# Side-chain replacements in a minibinder against a DUF2132 protein

A charged protein surface poses a difficult problem for a binder. Its polar groups are already well served by water, so a partner that covers them must offer salt bridges and hydrogen bonds in return, while also fitting the nonpolar patches nearby. The site considered here, on a DUF2132 domain-containing protein from Psychromonas, mixes lysines and arginines with acidic, small polar and aromatic side chains.

Target sequence: MTEKKPNNPLYGLKLELLLTEISDHYGWELLSEGMCIDRFQYHTGMKSTAKFLRNNQWAREKVENFYLYQYKNFPYPDNKQLAIPPRDRQIPSDQKTDKPADITEESIVQLDKASKLRIYKTVSSTIKQHTSEPAYDPSNPWGIK

Starting minibinder: VSEREFRRVKRMIRVILSLIRDMRNDLRDLAKILRRAMGSGDPRERRELLEQALDQAEEDIEVFEEDGEGIREMLERIEEFVRRELRRERRRQ

This is the structural model for those sequences.
């Protein structure tokens, strides 16, 4: 039995290549807006960014969701599939990629919602609370601890 | 209006601090591997830990070079912002 995803473009895709594809199309500024990841707006280099994603699963899965449903423009799946890590999902063989979608307020909300479903389940099972990038704190506008 | 520029400066500083925190954590992790290696009495375990330390150190060199250059570039943008604000303050005097 070959559990090869017949239509999941993440299978076998190196993280650095994934990042190259989306950054070539959108540019890092739009990626930062589209995923709400400030590290991308001030992107320092591919090795640093890839390491950040490897060490921060919430961010990696958000990028993988963006690749599938924004960049490759697959329809968002049901909640059963959203609960599975993006690279392990089964994409129906009758779904085809399309032109990368524009980043809009609606797409940002959709991505966040889909990504939070996965993050919420992970936090519940691992008892580790790491949010996305720290929220703005008026008492500490610089983020210094 | 300089409010948009100031928000960008605040964001850049937050990113710089995040990068510095990651560097600190990376060095702490390397130090842990080295302490385990030097404390191991088993030659095979010590060799494996030293190989892990080498791999970590090689990656850290590459990542820190990228991050260091990025931090420098962001600091140059912050310096430019500060110089512009000082010019604006002089015109108000």
């Amino acid at each position: 039995m070959t559990e090869k995803k017949p239509n999941n473009p993440l299978y076998g895709l190196k993280l650095e290549l994934l990042l190259t594809e989306i950054s070539d199309h959108y540019g890092w500024e739009l990626l930062s807006e589209g995923m709400c990841i400030d590290r991308f707006q001030y992107h320092t280099g591919m090795k640093s960014t890839a390491k950040f994603l490897r060490n921060n699963q919430w961010a990696r899965e958000k990028v993988e969701n963006f690749y599938l449903y924004q960049y490759k423009n697959f329809p968002y799946p049901d909640n059963k599939q959203l609960a599975i890590p993006p690279r392990d999902r089964q994409i129906p063989s009758d779904q085809k990629t399309d032109k990368p979608a524009d980043i809009t307020e609606e797409s940002i909300v959709q991505l966040d919602k889909a990504s939070k479903l996965r993050i919420y389940k992970t936090v519940s099972s691992t008892i580790k609370q790491h949010t996305s990038e720290p929220a703005y704190d008026p008492s500490n506008p610089w983020g210094i601890k | 209006v300089s409010e948009r520029e100031f928000r960008r400066v605040k964001r850049m500083i937050r990113v710089i601090l995040s990068l510095i925190r990651d560097m600190r954590n990376d060095l702490r992790d390397l130090a842990k591997i080295l302490r385990r290696a030097m404390g191991s009495g088993d030659p095979r375990e010590r060799r494996e830990l030293l190989e892990q330390a080498l791999d970590q150190a090689e990656e850290d060199i590459e990542v820190f070079e990228e991050d260091g250059e990025g931090i420098r570039e962001m600091l140059e943008r912050i310096e430019e912002f500060v110089r512009r604000e000082l010019r604006r303050e002089r015109r108000r005097q």

All structures and binding effects described here are inferred by computation, not observed.

The binder presents two helices. On the first, R11, M12 and V15 lie against target Y42, while D22 and D26 pair with target R39 and K51, respectively. On the second, E59, D60 and E62 form salt bridges to target R54, K51 and K47, and E66 and D67 make hydrogen bonds around target S48.

Each mutant is made from the best design so far, called the template. Residues belong to the binder unless marked as the target's.

## R11K

According to the model, R11K likely enhances binding. On helix 1, lysine keeps arginine's packing against target D38 and Y42 and its hydrogen bond to target Q41, and adds a salt bridge to target D38. The shorter side chain may place its charge better, although F6, K10 and I13 also lose contact with target W142. This mutant becomes the template.

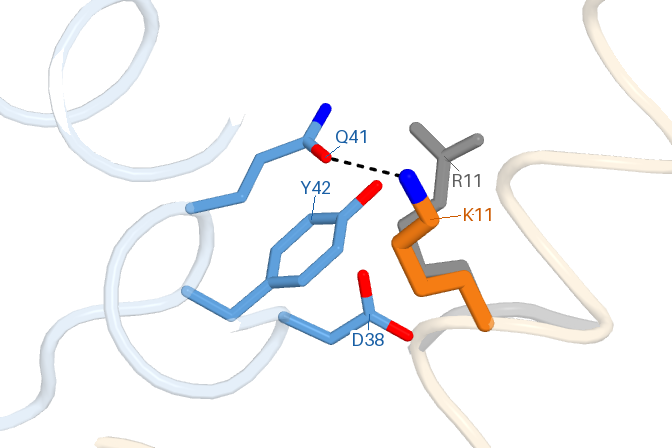
R11K beside target D38, Q41 and Y42, with the old side chain gray, the new one orange and target residues blue. Dashes in these pictures mark polar contacts in a single prediction; only those that persist from model to model count as bonds in the text.

## R24M and E59V

Given R24M and E59V, the binder will likely bind the target less well. Position 24, on helix 1, makes no lasting contact either way. On helix 2, E59 rests against target K51 and pairs with target R54, whereas the short, uncharged valine only grazes that lysine. E66 also loses its hold on target K47. E59V is the likelier cause, though it is not isolated, and the template stands.

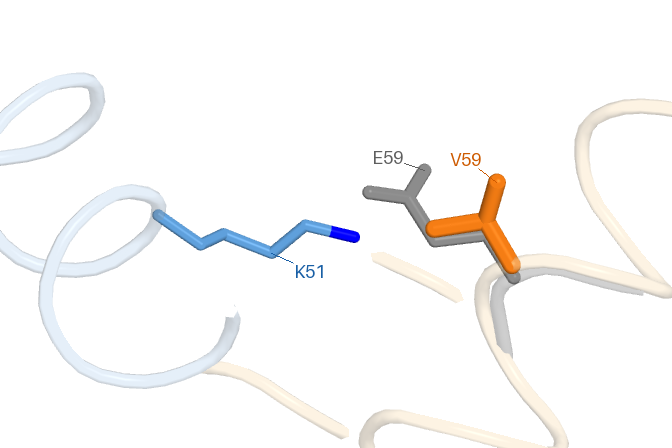
E59V beside target K51.

## V15I, R21E, R35Y and D67A

The binder receives V15I, R21E, R35Y and D67A, and the predicted result is severe impairment. In the template, V15 sits against target D38 and Y42, D67 hydrogen-bonds to target T44 and S48, and neither arginine has a stable contact. The mutant cannot be placed reliably on the target, so its contacts are unknown. Crowding by isoleucine and loss of the carboxylate at 67 are both plausible causes. None of the replacements is kept.

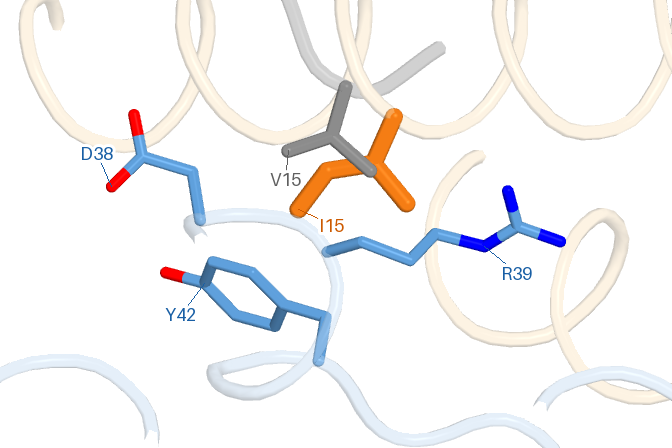
V15I with target D38, R39 and Y42.

## K11R and Q56S

The model suggests that K11R with Q56S leaves binding about the same. The restored arginine keeps only the packing against target D38, and serine at 56, on helix 2, gives up a glancing contact with target K51. The contacts do not explain why undoing R11K costs nothing evident here, which cautions against making much of the lysine's salt bridge. The template retains K11 and Q56.

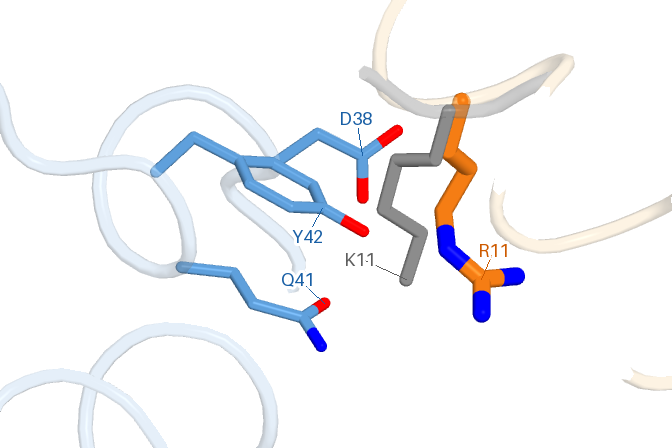
K11R with target D38, Q41 and Y42.

## E62W

With E62W, the binder is expected to hold the target more weakly. Tryptophan on helix 2 still lies against target K47 but cannot form glutamate's salt bridge. E66 loses its contacts with that lysine too, and K11 its pairing with target D38. Aromatic bulk seems a poor substitute for a complementary charge here, and E62 stays.

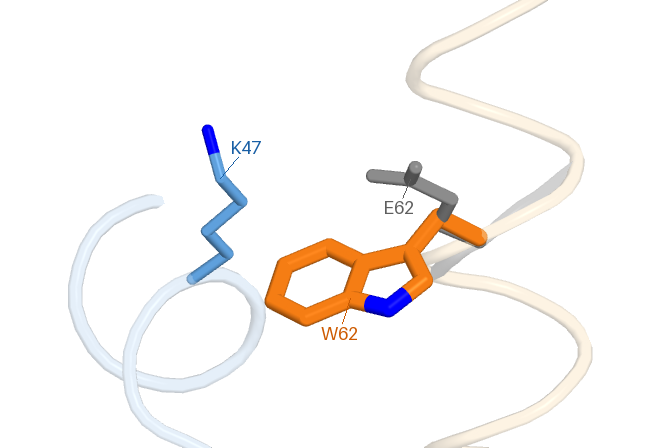
E62W beside target K47.

## D22S, R24Y, E59V and D67S

The replacements are D22S, R24Y, E59V and D67S, and a large loss of predicted binding follows. S22 drops the salt bridge to target R39, and V59 the one to target R54. S67 merely brushes target H43 and S48, where aspartate hydrogen-bonds to target T44 and S48. Position 24 remains unengaged. The binder shifts, bringing L19 against target H43. Stripping several carboxylates from a basic site probably explains the loss, and the mutant is set aside.

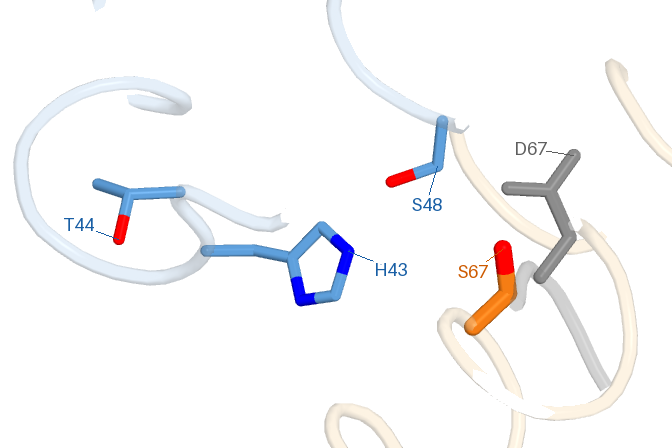
D67S with target H43, T44 and S48.

## R35I

By the model's account, R35I likely has little effect on binding. Arginine at this helix 1 position has no stable partner, while isoleucine meets target I144. That residue lies in a loop near the chain's end, whose probable mobility may limit the value of a nonpolar contact. The template is unchanged.

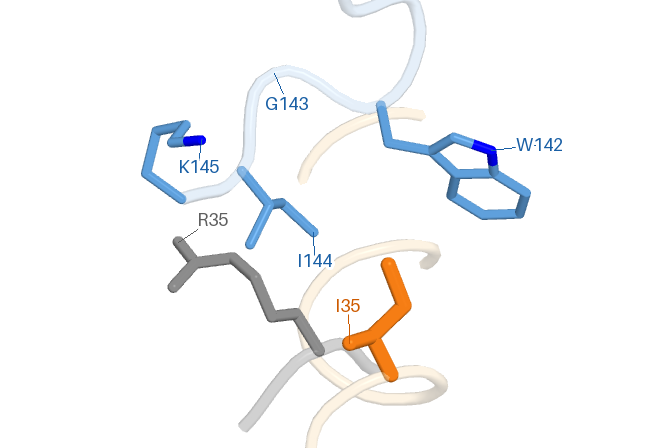
R35I with target W142, G143, I144 and K145.

## R21E

If the binder carries R21E alone, it will likely bind much as before. Neither side chain engages the target consistently from this helix 1 position, which may be why charge reversal is tolerated. R21E is thus unlikely to account by itself for the earlier loss alongside V15I, R35Y and D67A. R21 is retained.

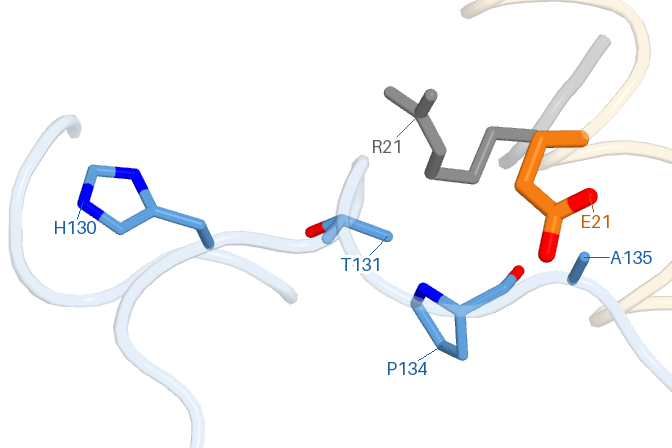
R21E with target H130, T131, P134 and A135.

## E62M and E66N

Helix 2 takes E62M and E66N, and computed binding falls sharply. In the template, E62 pairs with target K47, while E66 lies against target G45 and K47 and accepts hydrogen bonds from the backbone of target K47 and S48. The mutant has no trustworthy bound arrangement. Removing both negative charges near one lysine may be responsible, and neither replacement is carried forward.

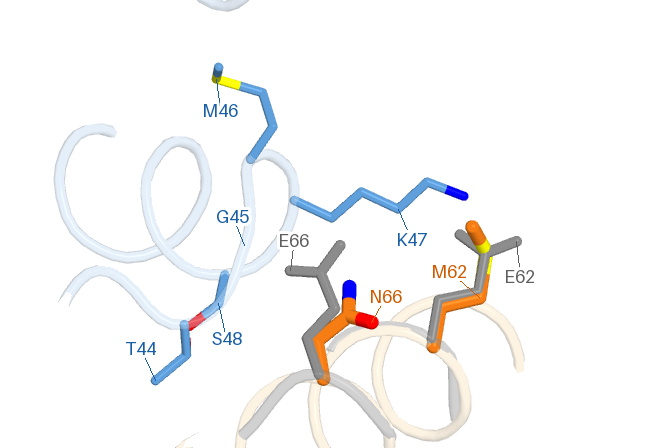
E62M and E66N, laid onto the template's pose, with target T44, G45, M46, K47 and S48.

## D22Q and R77K

The model indicates that D22Q with R77K likely diminishes binding. Glutamine trades the salt bridge with target R39 for a hydrogen bond, and also reaches target K51 and the backbone of target F52. On helix 2, K77 loses arginine's faint contact with target Y42. The binder moves, and E59 no longer pairs with target R54. The new neutral contacts may not repay the lost charge pairing at 22, though R77K could contribute. The template stands.

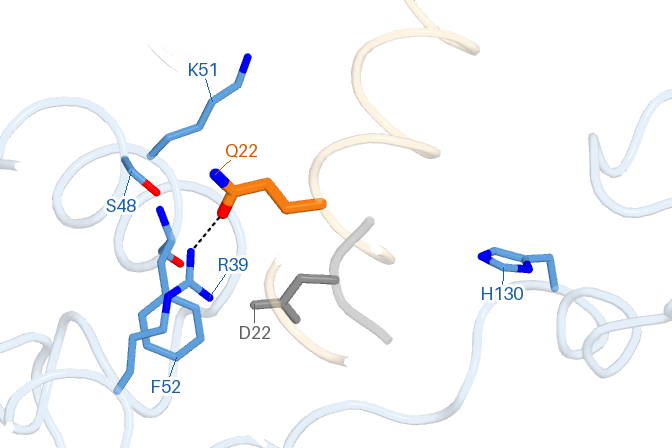
D22Q with target R39, S48, K51, F52 and H130.

## E66K

Given E66K, the binder will likely bind about as well as the template. Lysine abandons glutamate's packing and its hydrogen bonds to the backbone of target K47 and S48, and only skims target T44. As the binder resettles, E59 loses its salt bridge to target R54, but D22 gains a hydrogen bond to target N55 and D26 packs against target K51. These gains may compensate. E66 stays, although it appears less essential than its contacts suggest.

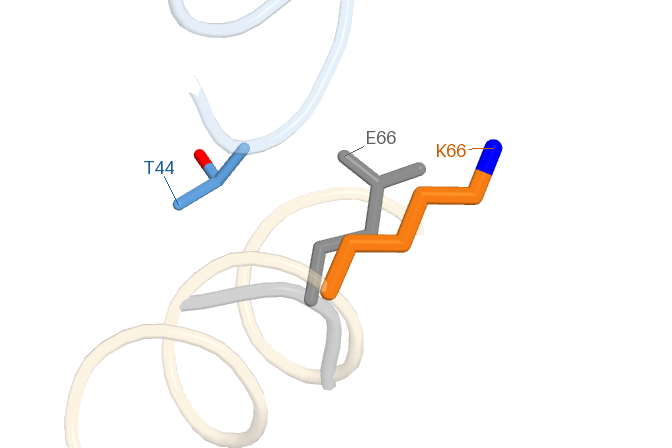
E66K beside target T44.

## E59Q and D67K

The binder is altered by E59Q and D67K, with a steep drop in predicted binding. Q59 loses glutamate's contacts with target K51 and R54. K67 leans on target S48 without aspartate's hydrogen bonds, and both it and R21 come close to the positive charge of target R39. Repulsion probably compounds the lost attraction, and the mutant is discarded.

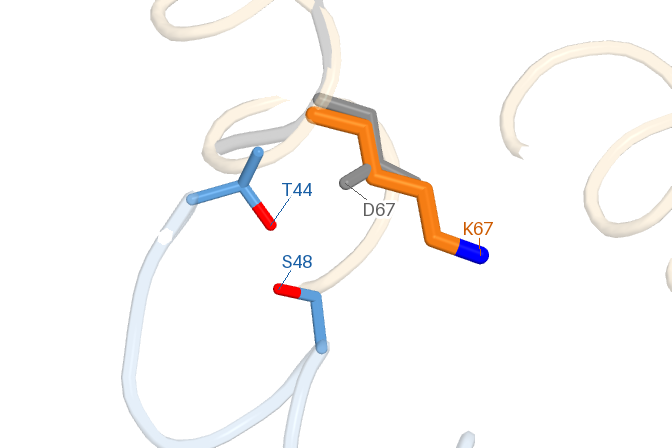
D67K with target T44 and S48.

## V63L

In the model, V63L likely weakens binding. Valine on helix 2 fits against target K47, S48 and K51, but leucine loses the last of these. The binder is displaced, breaking the salt bridges from K11 to target D38 and from E59 to target R54. The longer side chain may fit this spot poorly and disturb the interface well beyond it. V63 remains.

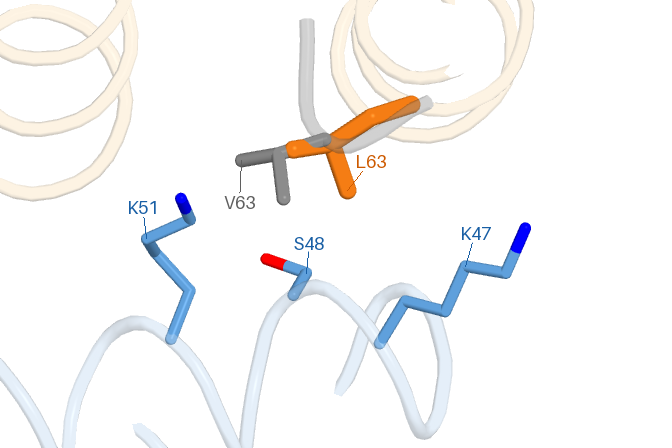
V63L with target K47, S48 and K51.

## F6Y and G70A

With F6Y and G70A, the binder will likely bind the target better. Y6, on helix 1, lightly touches target W142, where phenylalanine has no lasting contact. On helix 2, G70 scarcely reaches target T44, whereas alanine's methyl group rests on target H43. The binder shifts so that L19 and D67 also engage this histidine, while V15 lets go of target Y42, and S18 and L19 of target R39. Closer packing around the histidine and alanine's greater helix propensity may both help, but neither replacement is tested alone. Both enter the template.

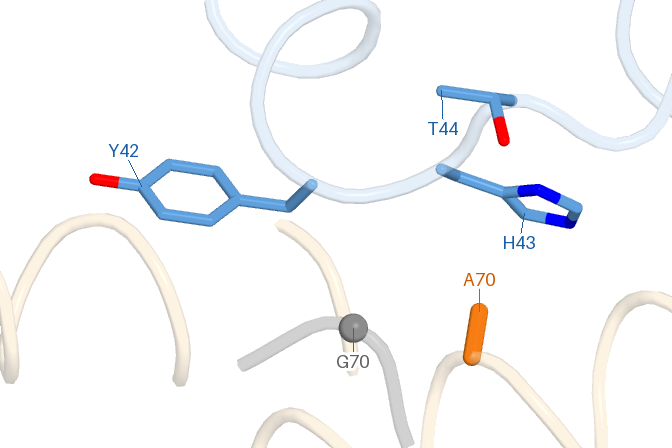
G70A with target Y42, H43 and T44.

## E66D and D67Q

The new template receives E66D and D67Q, and modelled binding is greatly impaired. The shorter D66 still touches target G45 but loses the hydrogen bonds to the backbone of target M46, K47 and S48. Q67 bonds to target S48 but no longer to target H43. The binder moves, and although helix 1 recovers some contacts, L19 and A70 leave that histidine. Since the previous template tolerates E66K, suspicion falls more on D67Q or on the combination. Neither is kept.

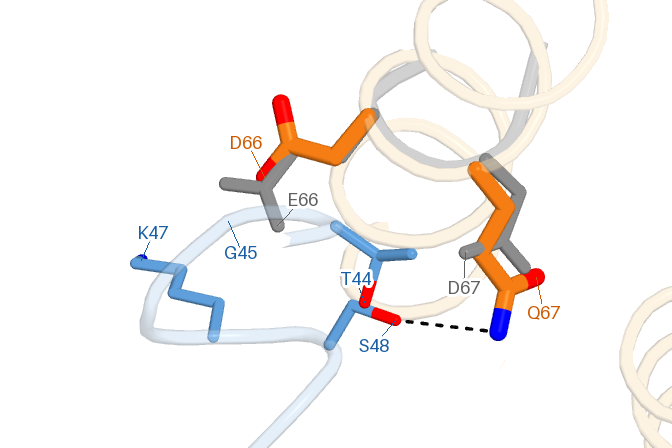
E66D and D67Q with target T44, G45, K47 and S48.

## R8E, K10R, D26N and E76R

From the model, R8E, K10R, D26N and E76R together likely enhance binding. On helix 1, E8 hydrogen-bonds to target Y42, which arginine only grazes. R10 loses lysine's contact with target W142, and N26 packs against target K51 in place of a salt bridge. Position 76, on helix 2, has no stable contact in either form. V15 regains target Y42, and S18 its hydrogen bond to target R39. Better seating of helix 1 may outweigh the losses, but no single replacement can be credited. All are kept.

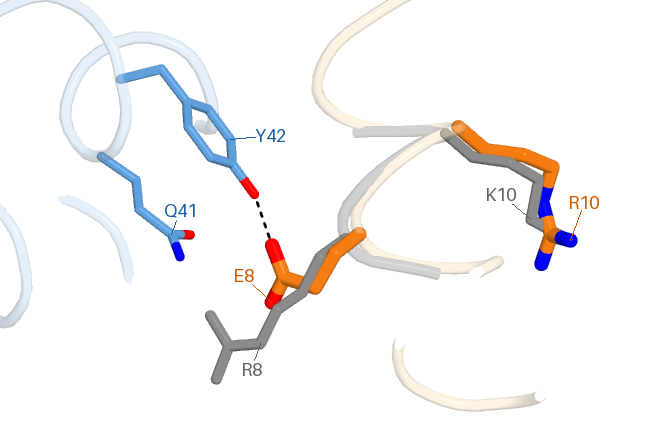
R8E and K10R with target Q41 and Y42.

## F6Y, R8E, K10R, R11K, D26N, G70A and E76R combined

This last mutant is the best design overall. It is predicted to bind far better than the starting minibinder, with a confidently modelled interface.

Final sequence: VSEREYREVRKMIRVILSLIRDMRNNLRDLAKILRRAMGSGDPRERRELLEQALDQAEEDIEVFEEDGEAIREMLRRIEEFVRRELRRERRRQ

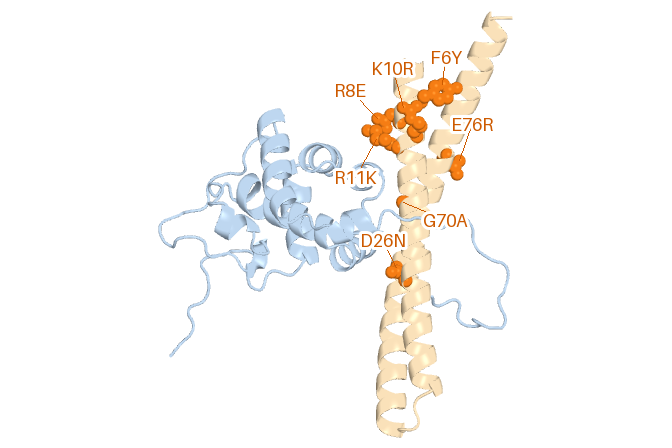
The final complex, with the target pale blue, the binder pale orange and side chains that differ from the start as orange spheres.

The predictions favor acidic side chains opposite the target's basic ones: D22 at target R39, E59 and D60 at target K51, E59 also at target R54, and E62 at target K47. They also favor keeping aspartate at 67, bonded to target H43 and S48. Every mutant lacking it fares far worse, though each carries other replacements. Not every acid is required, since lysine is tolerated at 66 and the best design has asparagine at 26.

Among these polar contacts, the favored packing is compact, with valine at 63, and A70 joining L19 against target H43. Target Y42 is surrounded by nonpolar M12, V15 and M74 and by the side chains of K11 and R77, with E8 supplying a hydrogen bond. Residues from R28 to R35 meet target W142 and I144, but adding a contact there through R35I brings no predicted gain.

The changes to avoid, on these predictions, are removing several interface carboxylates at once, placing a positive charge at 67, exchanging the charge at 62 for aromatic bulk, and enlarging V63 to leucine.